The starting design is a 72-residue helical minibinder that rests its first and third helices against an opioid growth factor receptor (OGFr) conserved domain-containing protein from Alphaproteobacteria. None of these binders has been made or tested, so every structure and outcome is a computed prediction.

Target sequence: MLRRAKPLANFADAEGRYSRNMLRYLLMFDRHIATGRFVRHDAFEAFPGRHNLRLHRILFALPGEEWRIDAMIELLRSKVWTAAEERREGELLGYEGWMNDWWIARRYPTGA

Starting binder: MSELEKKQDEFFEENIDVVKEVIKEYKDVAGDTSEVSDKDIEELRKILFAADRGEITSESNMALNLFLMLLN

The two are predicted to dock like this:
Amino acid sequence: MLRRAKPLANFADAEGRYSRNMLRYLLMFDRHIATGRFVRHDAFEAFPGRHNLRLHRILFALPGEEWRIDAMIELLRSKVWTAAEERREGELLGYEGWMNDWWIARRYPTGA
Amino acid sequence: MSELEKKQDEFFEENIDVVKEVIKEYKDVAGDTSEVSDKDIEELRKILFAADRGEITSESNMALNLFLMLLN
């Protein structure tokens, strides 16, 4: 059976800085959480600037795909970001292999 | 180009009910009581397919992800 629904979404902005339109979309996501369609995870990360400013990360997953949330958070902690990390990110987000291949080729050209 | 556009159109039409639901939900959270119009549908269509290859805003990215996660 072909899977058509995207299993994971990952959003981030400075805490308190999500725009009005983004907040409207987030409310739409939250309504689907209430009906059991999505699962939500919030994480707050310190900014390097040392002002009471945090990064507010919000991830949504389909039921049964929650493992992708922890995997994405772990991936995003990587101190090195290469084509391998980019490919893993696309896989966790549910993008098909040909889409990842296309994206990787554009971001990480060989012999440029 | 016409082949990609053709696949996009087919995908959009196959999922038009999800498209209309996303529009209706957005209107509801924005306090907009107007009916879902053809203009609304075309506007969302542009957002979804503009995100295809790197013309994504943060807002269009959220709209795209919501649509893709609601597919059956």
């Amino acid at each position: 059976m072909l899977r058509r629904a995207k299993p994971l979404a990952n959003f981030a902005d400075a805490e308190g800085r999500y725009s009005r339109n983004m907040l409207r979309y987030l409310l739409m996501f939250d309504r689907h959480i209430a009906t059991g369609r999505f699962v939500r995870h919030d994480a707050f990360e310190a900014f390097p600037g040392r002002h009471n400013l945090r990064l507010h990360r919000i991830l949504f997953a389909l039921p049964g795909e929650e493992w992708r949330i922890d995997a994405m958070i772990e991936l995003l902690r990587s101190k090195v970001w290469t084509a391998a990390e980019e490919r893993r990110e696309g896989e966790l987000l549910g993008y098909e292999g040909w889409m990842n291949d296309w994206w990787i080729a554009r971001r990480y050209p060989t012999g440029a | 180009m016409s082949e990609l556009e053709k696949k996009q159109d087919e995908f959009f039409e196959e999922n038009i009910d999800v498209v209309k639901e996303v529009i209706k939900e957005y209107k509801d959270v924005a306090g907009d009581t107007s009916e879902v119009s053809d203009k609304d549908i075309e506007e969302l269509r542009k957002i979804l397919f503009a995100a295809d290859r790197g013309e994504i805003t943060s807002e269009s990215n959220m709209a795209l992800n919501l649509f893709l996660m609601l597919l059956n």

On binder helix 3, M62, L66, M69 and L70 cover a largely hydrophobic surface that includes target F11, Y25, F29 and F38. Binder N65 hydrogen-bonds to target K6, whose backbone pairs with that of binder L68. On helix 1, E25 hydrogen-bonds to target H32, Y26 lies against target R24, Y25 and M28, and D28 forms a salt bridge with target R31. Each candidate is made from, and compared with, the best design so far, called the template.

Q: Is the binder variant K7R/N65D expected to keep, gain or lose binding?

A: It is likely to gain binding. The hydrogen bond from position 65 to target K6 becomes a salt bridge, and R7 reaches target W98, where K7 has no stable partner. Charge pairing and arginine's flat end against an aromatic ring could both help, but their effects are not separated. This candidate becomes the template.

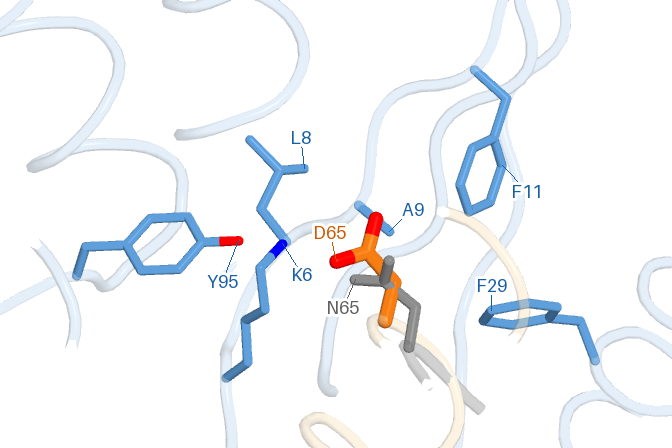
N65D near target K6, A9 and F11, with the old side chain gray, the new one orange and target residues blue. Here and below, any dashes link polar atoms that lie close in one sampled model; some don't hold up in repeat predictions, and the text doesn't count them.

Q: How is N61F predicted to affect complex formation?

A: Complex formation is predicted to be strongly disfavoured. On helix 3, N61 hydrogen-bonds to target R106, whereas phenylalanine only grazes target Y95. Binder A51 and I56 also lose R106, suggesting that the amide helps position this arginine.

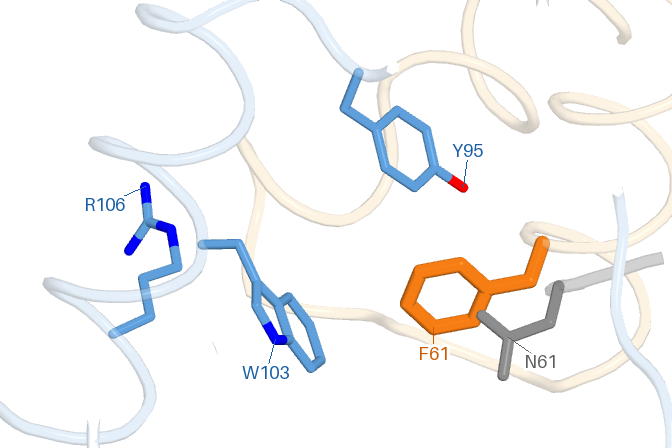
N61F with target Y95, W103 and R106.

Q: Is the predicted effect of Q8L on affinity positive, negative or null?

A: Strongly negative. Q8 on helix 1 lies against target W102, but leucine finds no lasting partner, and binder Y26 loses a hydrogen bond to target R24. Although more hydrophobic, leucine may lack the reach this site needs.

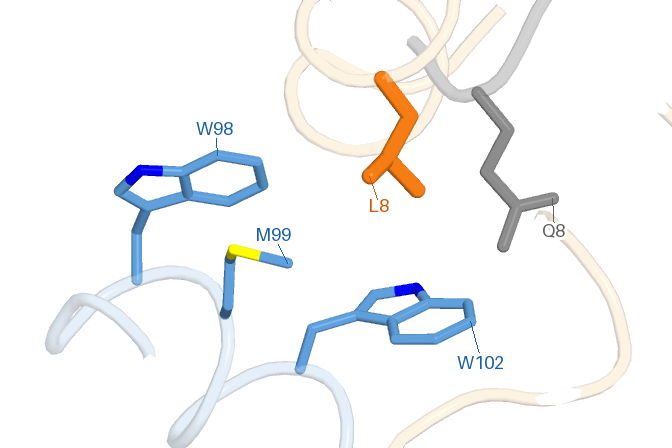
Q8L with target W98, M99 and W102.

Q: Is the L70F candidate expected to hold onto the target as well as the template?

A: No, its predicted hold is much weaker. At the end of helix 3, both residues touch target H32 and F38 and make a backbone hydrogen bond to target R37, but only leucine also packs against R37. Binder S58 and M62 lose target M22 and Y18, respectively, so the bulkier ring may shift the helix.

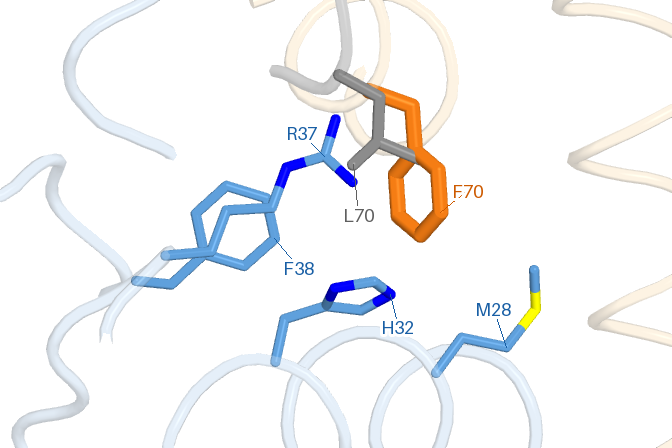
L70F with target H32, R37 and F38.

Q: Would F49T/L68F be expected to keep, gain or lose binding?

A: It is likely to lose a great deal. On helix 2, the small, polar threonine gives up F49's contact with target W102. On helix 3, F68 retains the backbone bond to target K6 but packs against target L2 instead of K6. Either change could be responsible.

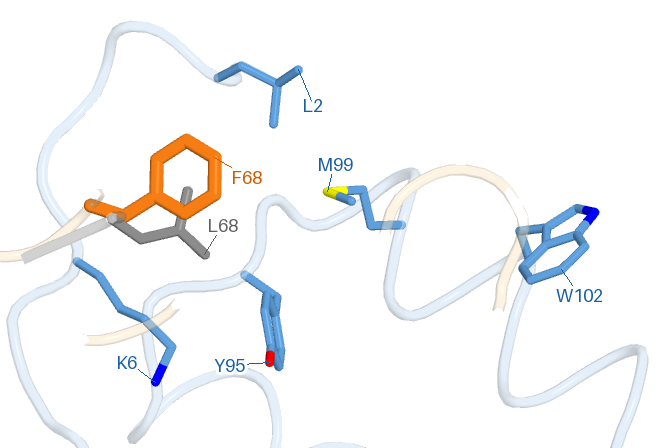
L68F with target L2, K6 and Y95.

Q: What is the outlook for complex formation with L64Y/L66V?

A: It is predicted to be strongly disfavoured. Both edits lie on helix 3. Position 64 trades target W102 for Y95, while position 66 keeps target M28 and F29 but trades F38 for Y25. The shorter valine may underfill this hydrophobic patch, though the tyrosine could also contribute.

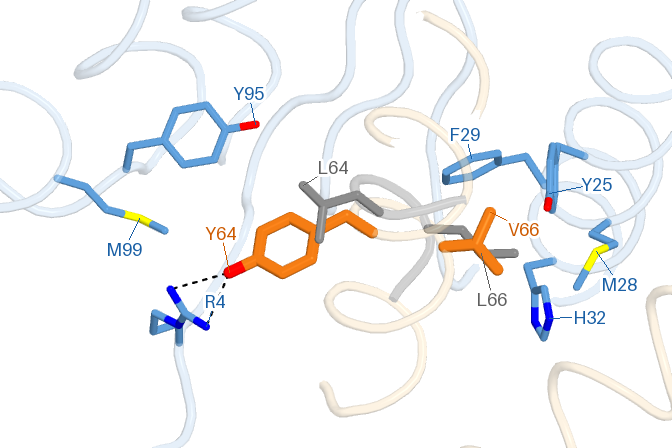
L64Y/L66V with target Y25, M28, F29 and Y95.

Q: Is the computed effect of E25Y/A30Y on affinity positive, negative or null?

A: Strongly negative. In the template, these helix 1 residues fit against the target, E25 at M28 and H32, and A30 at R24. The candidate cannot be placed reliably, so its contacts are unknown. Two large rings may crowd this face.

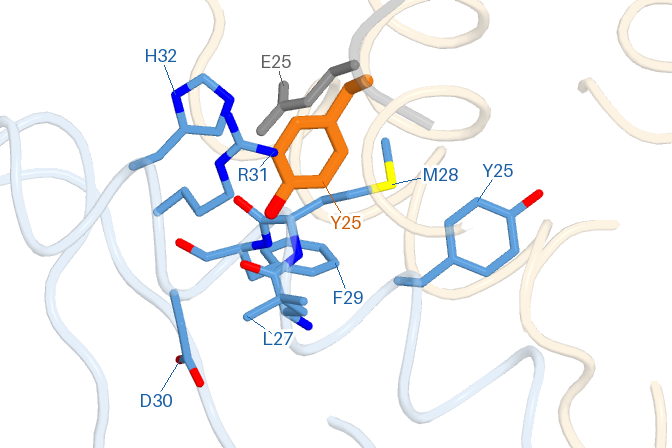
E25Y, laid onto the template's pose, with target M28, R31 and H32.

Q: Should Q8H/N61E hold onto the target as well as before?

A: No, it is predicted to hold on less well. H8 gives up target W102 and only brushes target L2. E61 loses the hydrogen bond to target R106 and scarcely reaches target F11. Despite their opposite charges, E61 and R106 form no salt bridge.

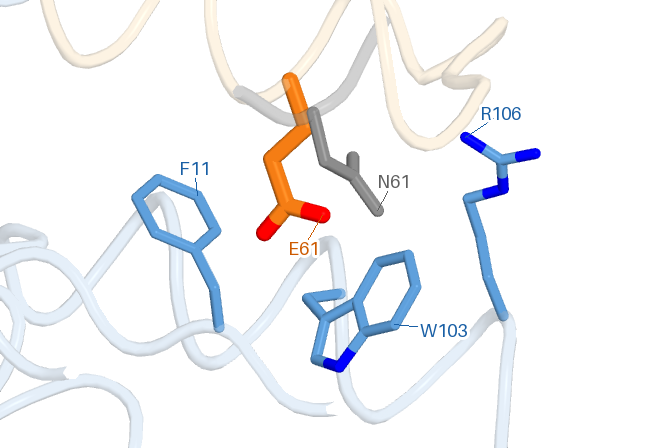
N61E with target F11, W103 and R106.

Q: Is V22D likely to keep, gain or lose binding?

A: A large loss is likely. Both residues at this helix 1 position only skim target M28, so direct contacts explain little. A charge may be costly in these nonpolar surroundings, and farther away binder L68 loses its backbone bond to target K6.

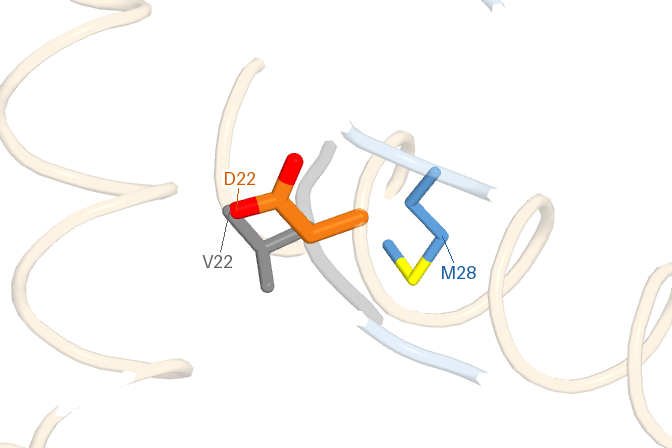
V22D with target M28.

Q: What is L4W/E59V predicted to do to complex formation?

A: It is predicted to disfavour it strongly. Position 4 on helix 1 moves from target W102 to W98 and M99. On helix 3, valine cannot make E59's hydrogen bond to target S19, and it exchanges target M22 for Y25 while keeping N21. Lost polarity, added bulk or both may be the cause.

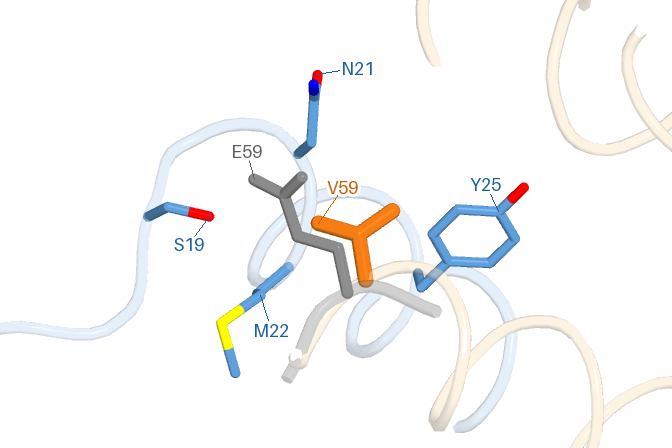
E59V with target S19, N21, M22 and Y25.

Q: Is the modelled effect of D52A on affinity positive, negative or null?

A: Positive. D52 on helix 2 has no consistent partner, whereas alanine nestles against target W103. A methyl group probably suits that ring better than a carboxylate that prefers water. A salt bridge also appears between binder E21 and target R37. D52A joins K7R/N65D in the template.

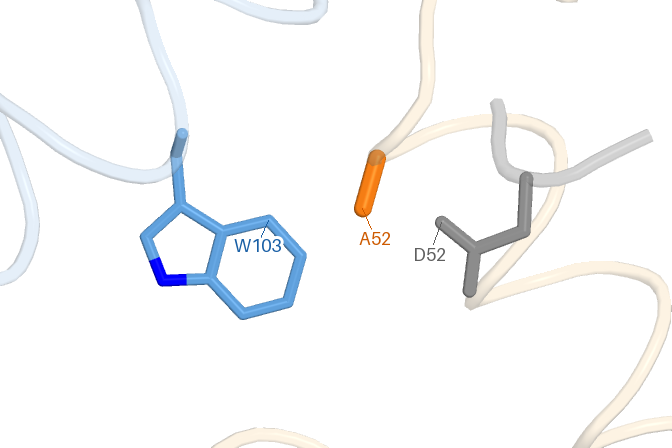
D52A beside target W103, with the old binder laid onto the new pose.

Q: Is L4F/L71M expected to hold on as well as this template?

A: No, its predicted hold is far weaker. F4 keeps target W102 and adds W98 and M99, but binder Q8 loses W102. In the binder's tail, M71 only grazes target A5, against which leucine packs. The ring may displace its neighbour, though neither edit is tried alone.

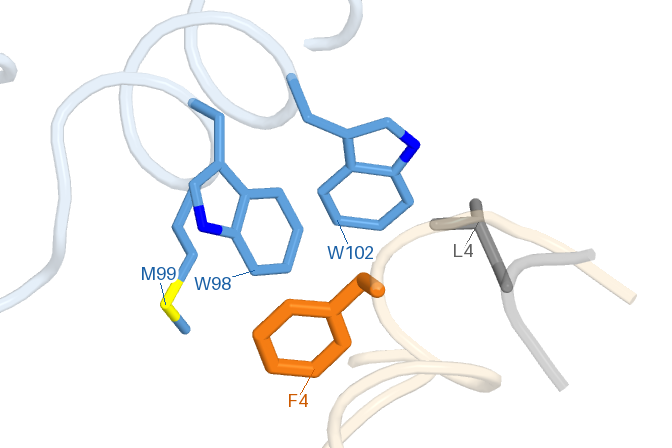
L4F beside target W98, M99 and W102, with the old binder laid onto the new pose.

Q: Is T33S/L64F expected to keep, gain or lose binding?

A: It is likely to gain binding. Loop position 33 has no steady partner before or after, and position 64 exchanges packing against target W103 for a glancing contact with target Y95. Binder E21 loses its salt bridge, and binder Q8 loosens from target W102. The contacts do not explain the gain. Both edits enter the template.

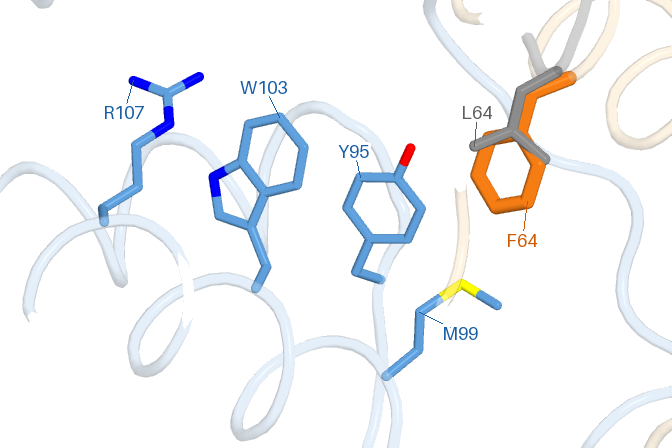
L64F with target Y95, M99 and W103.

Q: How is complex formation predicted to respond to Q8A/N72Q?

A: It is predicted to be strongly disfavoured. A8 packs against target W102, which Q8 now only brushes. The binder's last residue stays loosely engaged, skimming target R3 as asparagine and both R3 and R37 as glutamine. These contacts offer no clear reason for the decline.

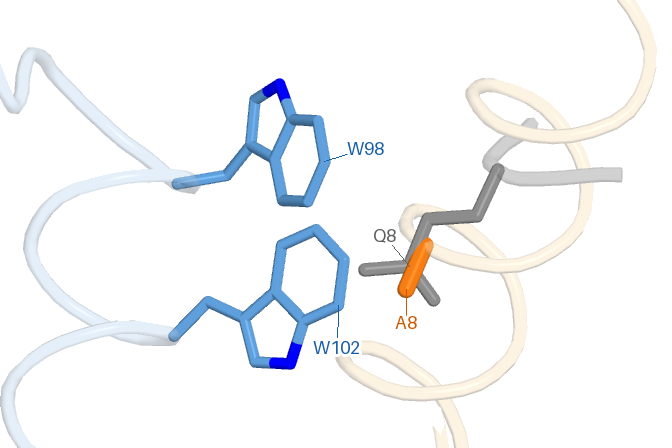
Q8A with target W98 and W102.

Q: Is the expected effect of L71A/N72Q on affinity positive, negative or null?

A: Negative. Shortening L71 removes most of its packing against target A5, while position 72 moves its faint contact from target R3 to R4 and A5. The lost packing may matter, but this pair cannot show which edit is responsible.

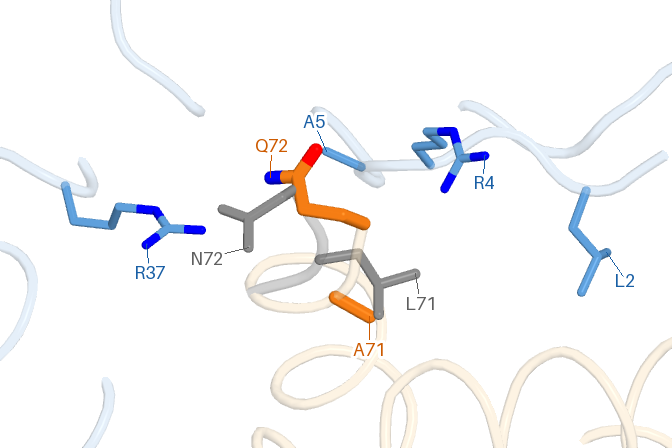
L71A/N72Q with target R4, A5 and R37.

Q: With N72Q alone, should the binder hold on as well as before?

A: No, it is predicted to hold on less well. A marginal contact simply moves from target R3 to R37, which explains little. N72Q could therefore account for the decline with L71A/N72Q, while the larger decline with Q8A/N72Q suggests an added cost from Q8A.

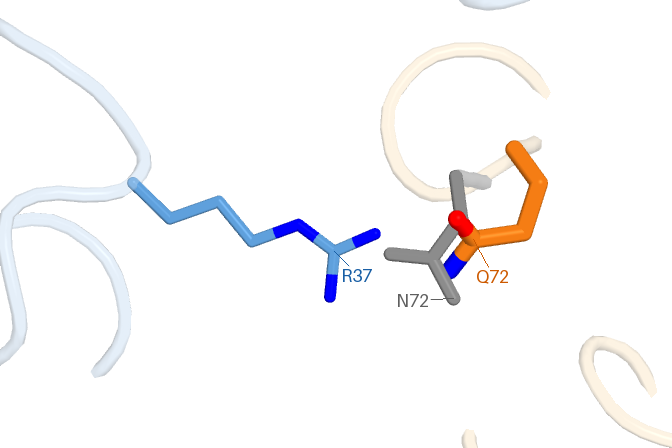
N72Q with target R37.

The best design carries K7R/T33S/D52A/L64F/N65D. Its interface is modelled with confidence, and it is predicted to bind far better than the starting design.

Final binder: MSELEKRQDEFFEENIDVVKEVIKEYKDVAGDSSEVSDKDIEELRKILFAAARGEITSESNMAFDLFLMLLN

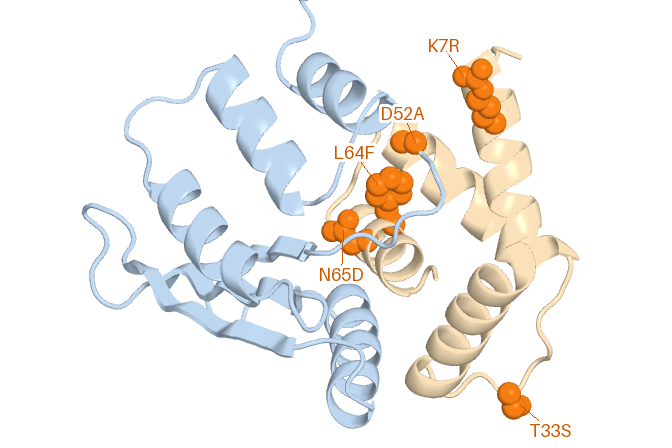
The final complex, with the target pale blue, the binder pale orange and the side chains that differ from the start as orange spheres.

The predictions favour a binder whose helix 3 lays methionine and leucine at positions 62, 66, 69 and 70 across the surface around target F11, Y25, F29 and F38. Polar contacts border this patch: binder E59 bonds to target N21, while an aspartate at 65 and the backbone of L68 both engage target K6. On helix 1, acidic residues at 25 and 28 meet target H32 and R31, tyrosine at 26 supplies packing and hydrogen bonds, and the compact V29 and A30 sit against target R24.

Single edits support alanine at binder position 52, glutamine at 8, and asparagine at 61 and 72. R7 with D65, and S33 with F64, are supported only as pairs. The predictions argue against phenylalanine at 61 or 70, aspartate at 22, leucine at 8 and glutamine at 72. Paired edits also suggest caution with aromatic rings at 4, 25, 30 and 68, and with shorter side chains at 49, 59 and 66. Close fit and well-placed polar groups appear to suit this target better than added hydrophobic bulk alone.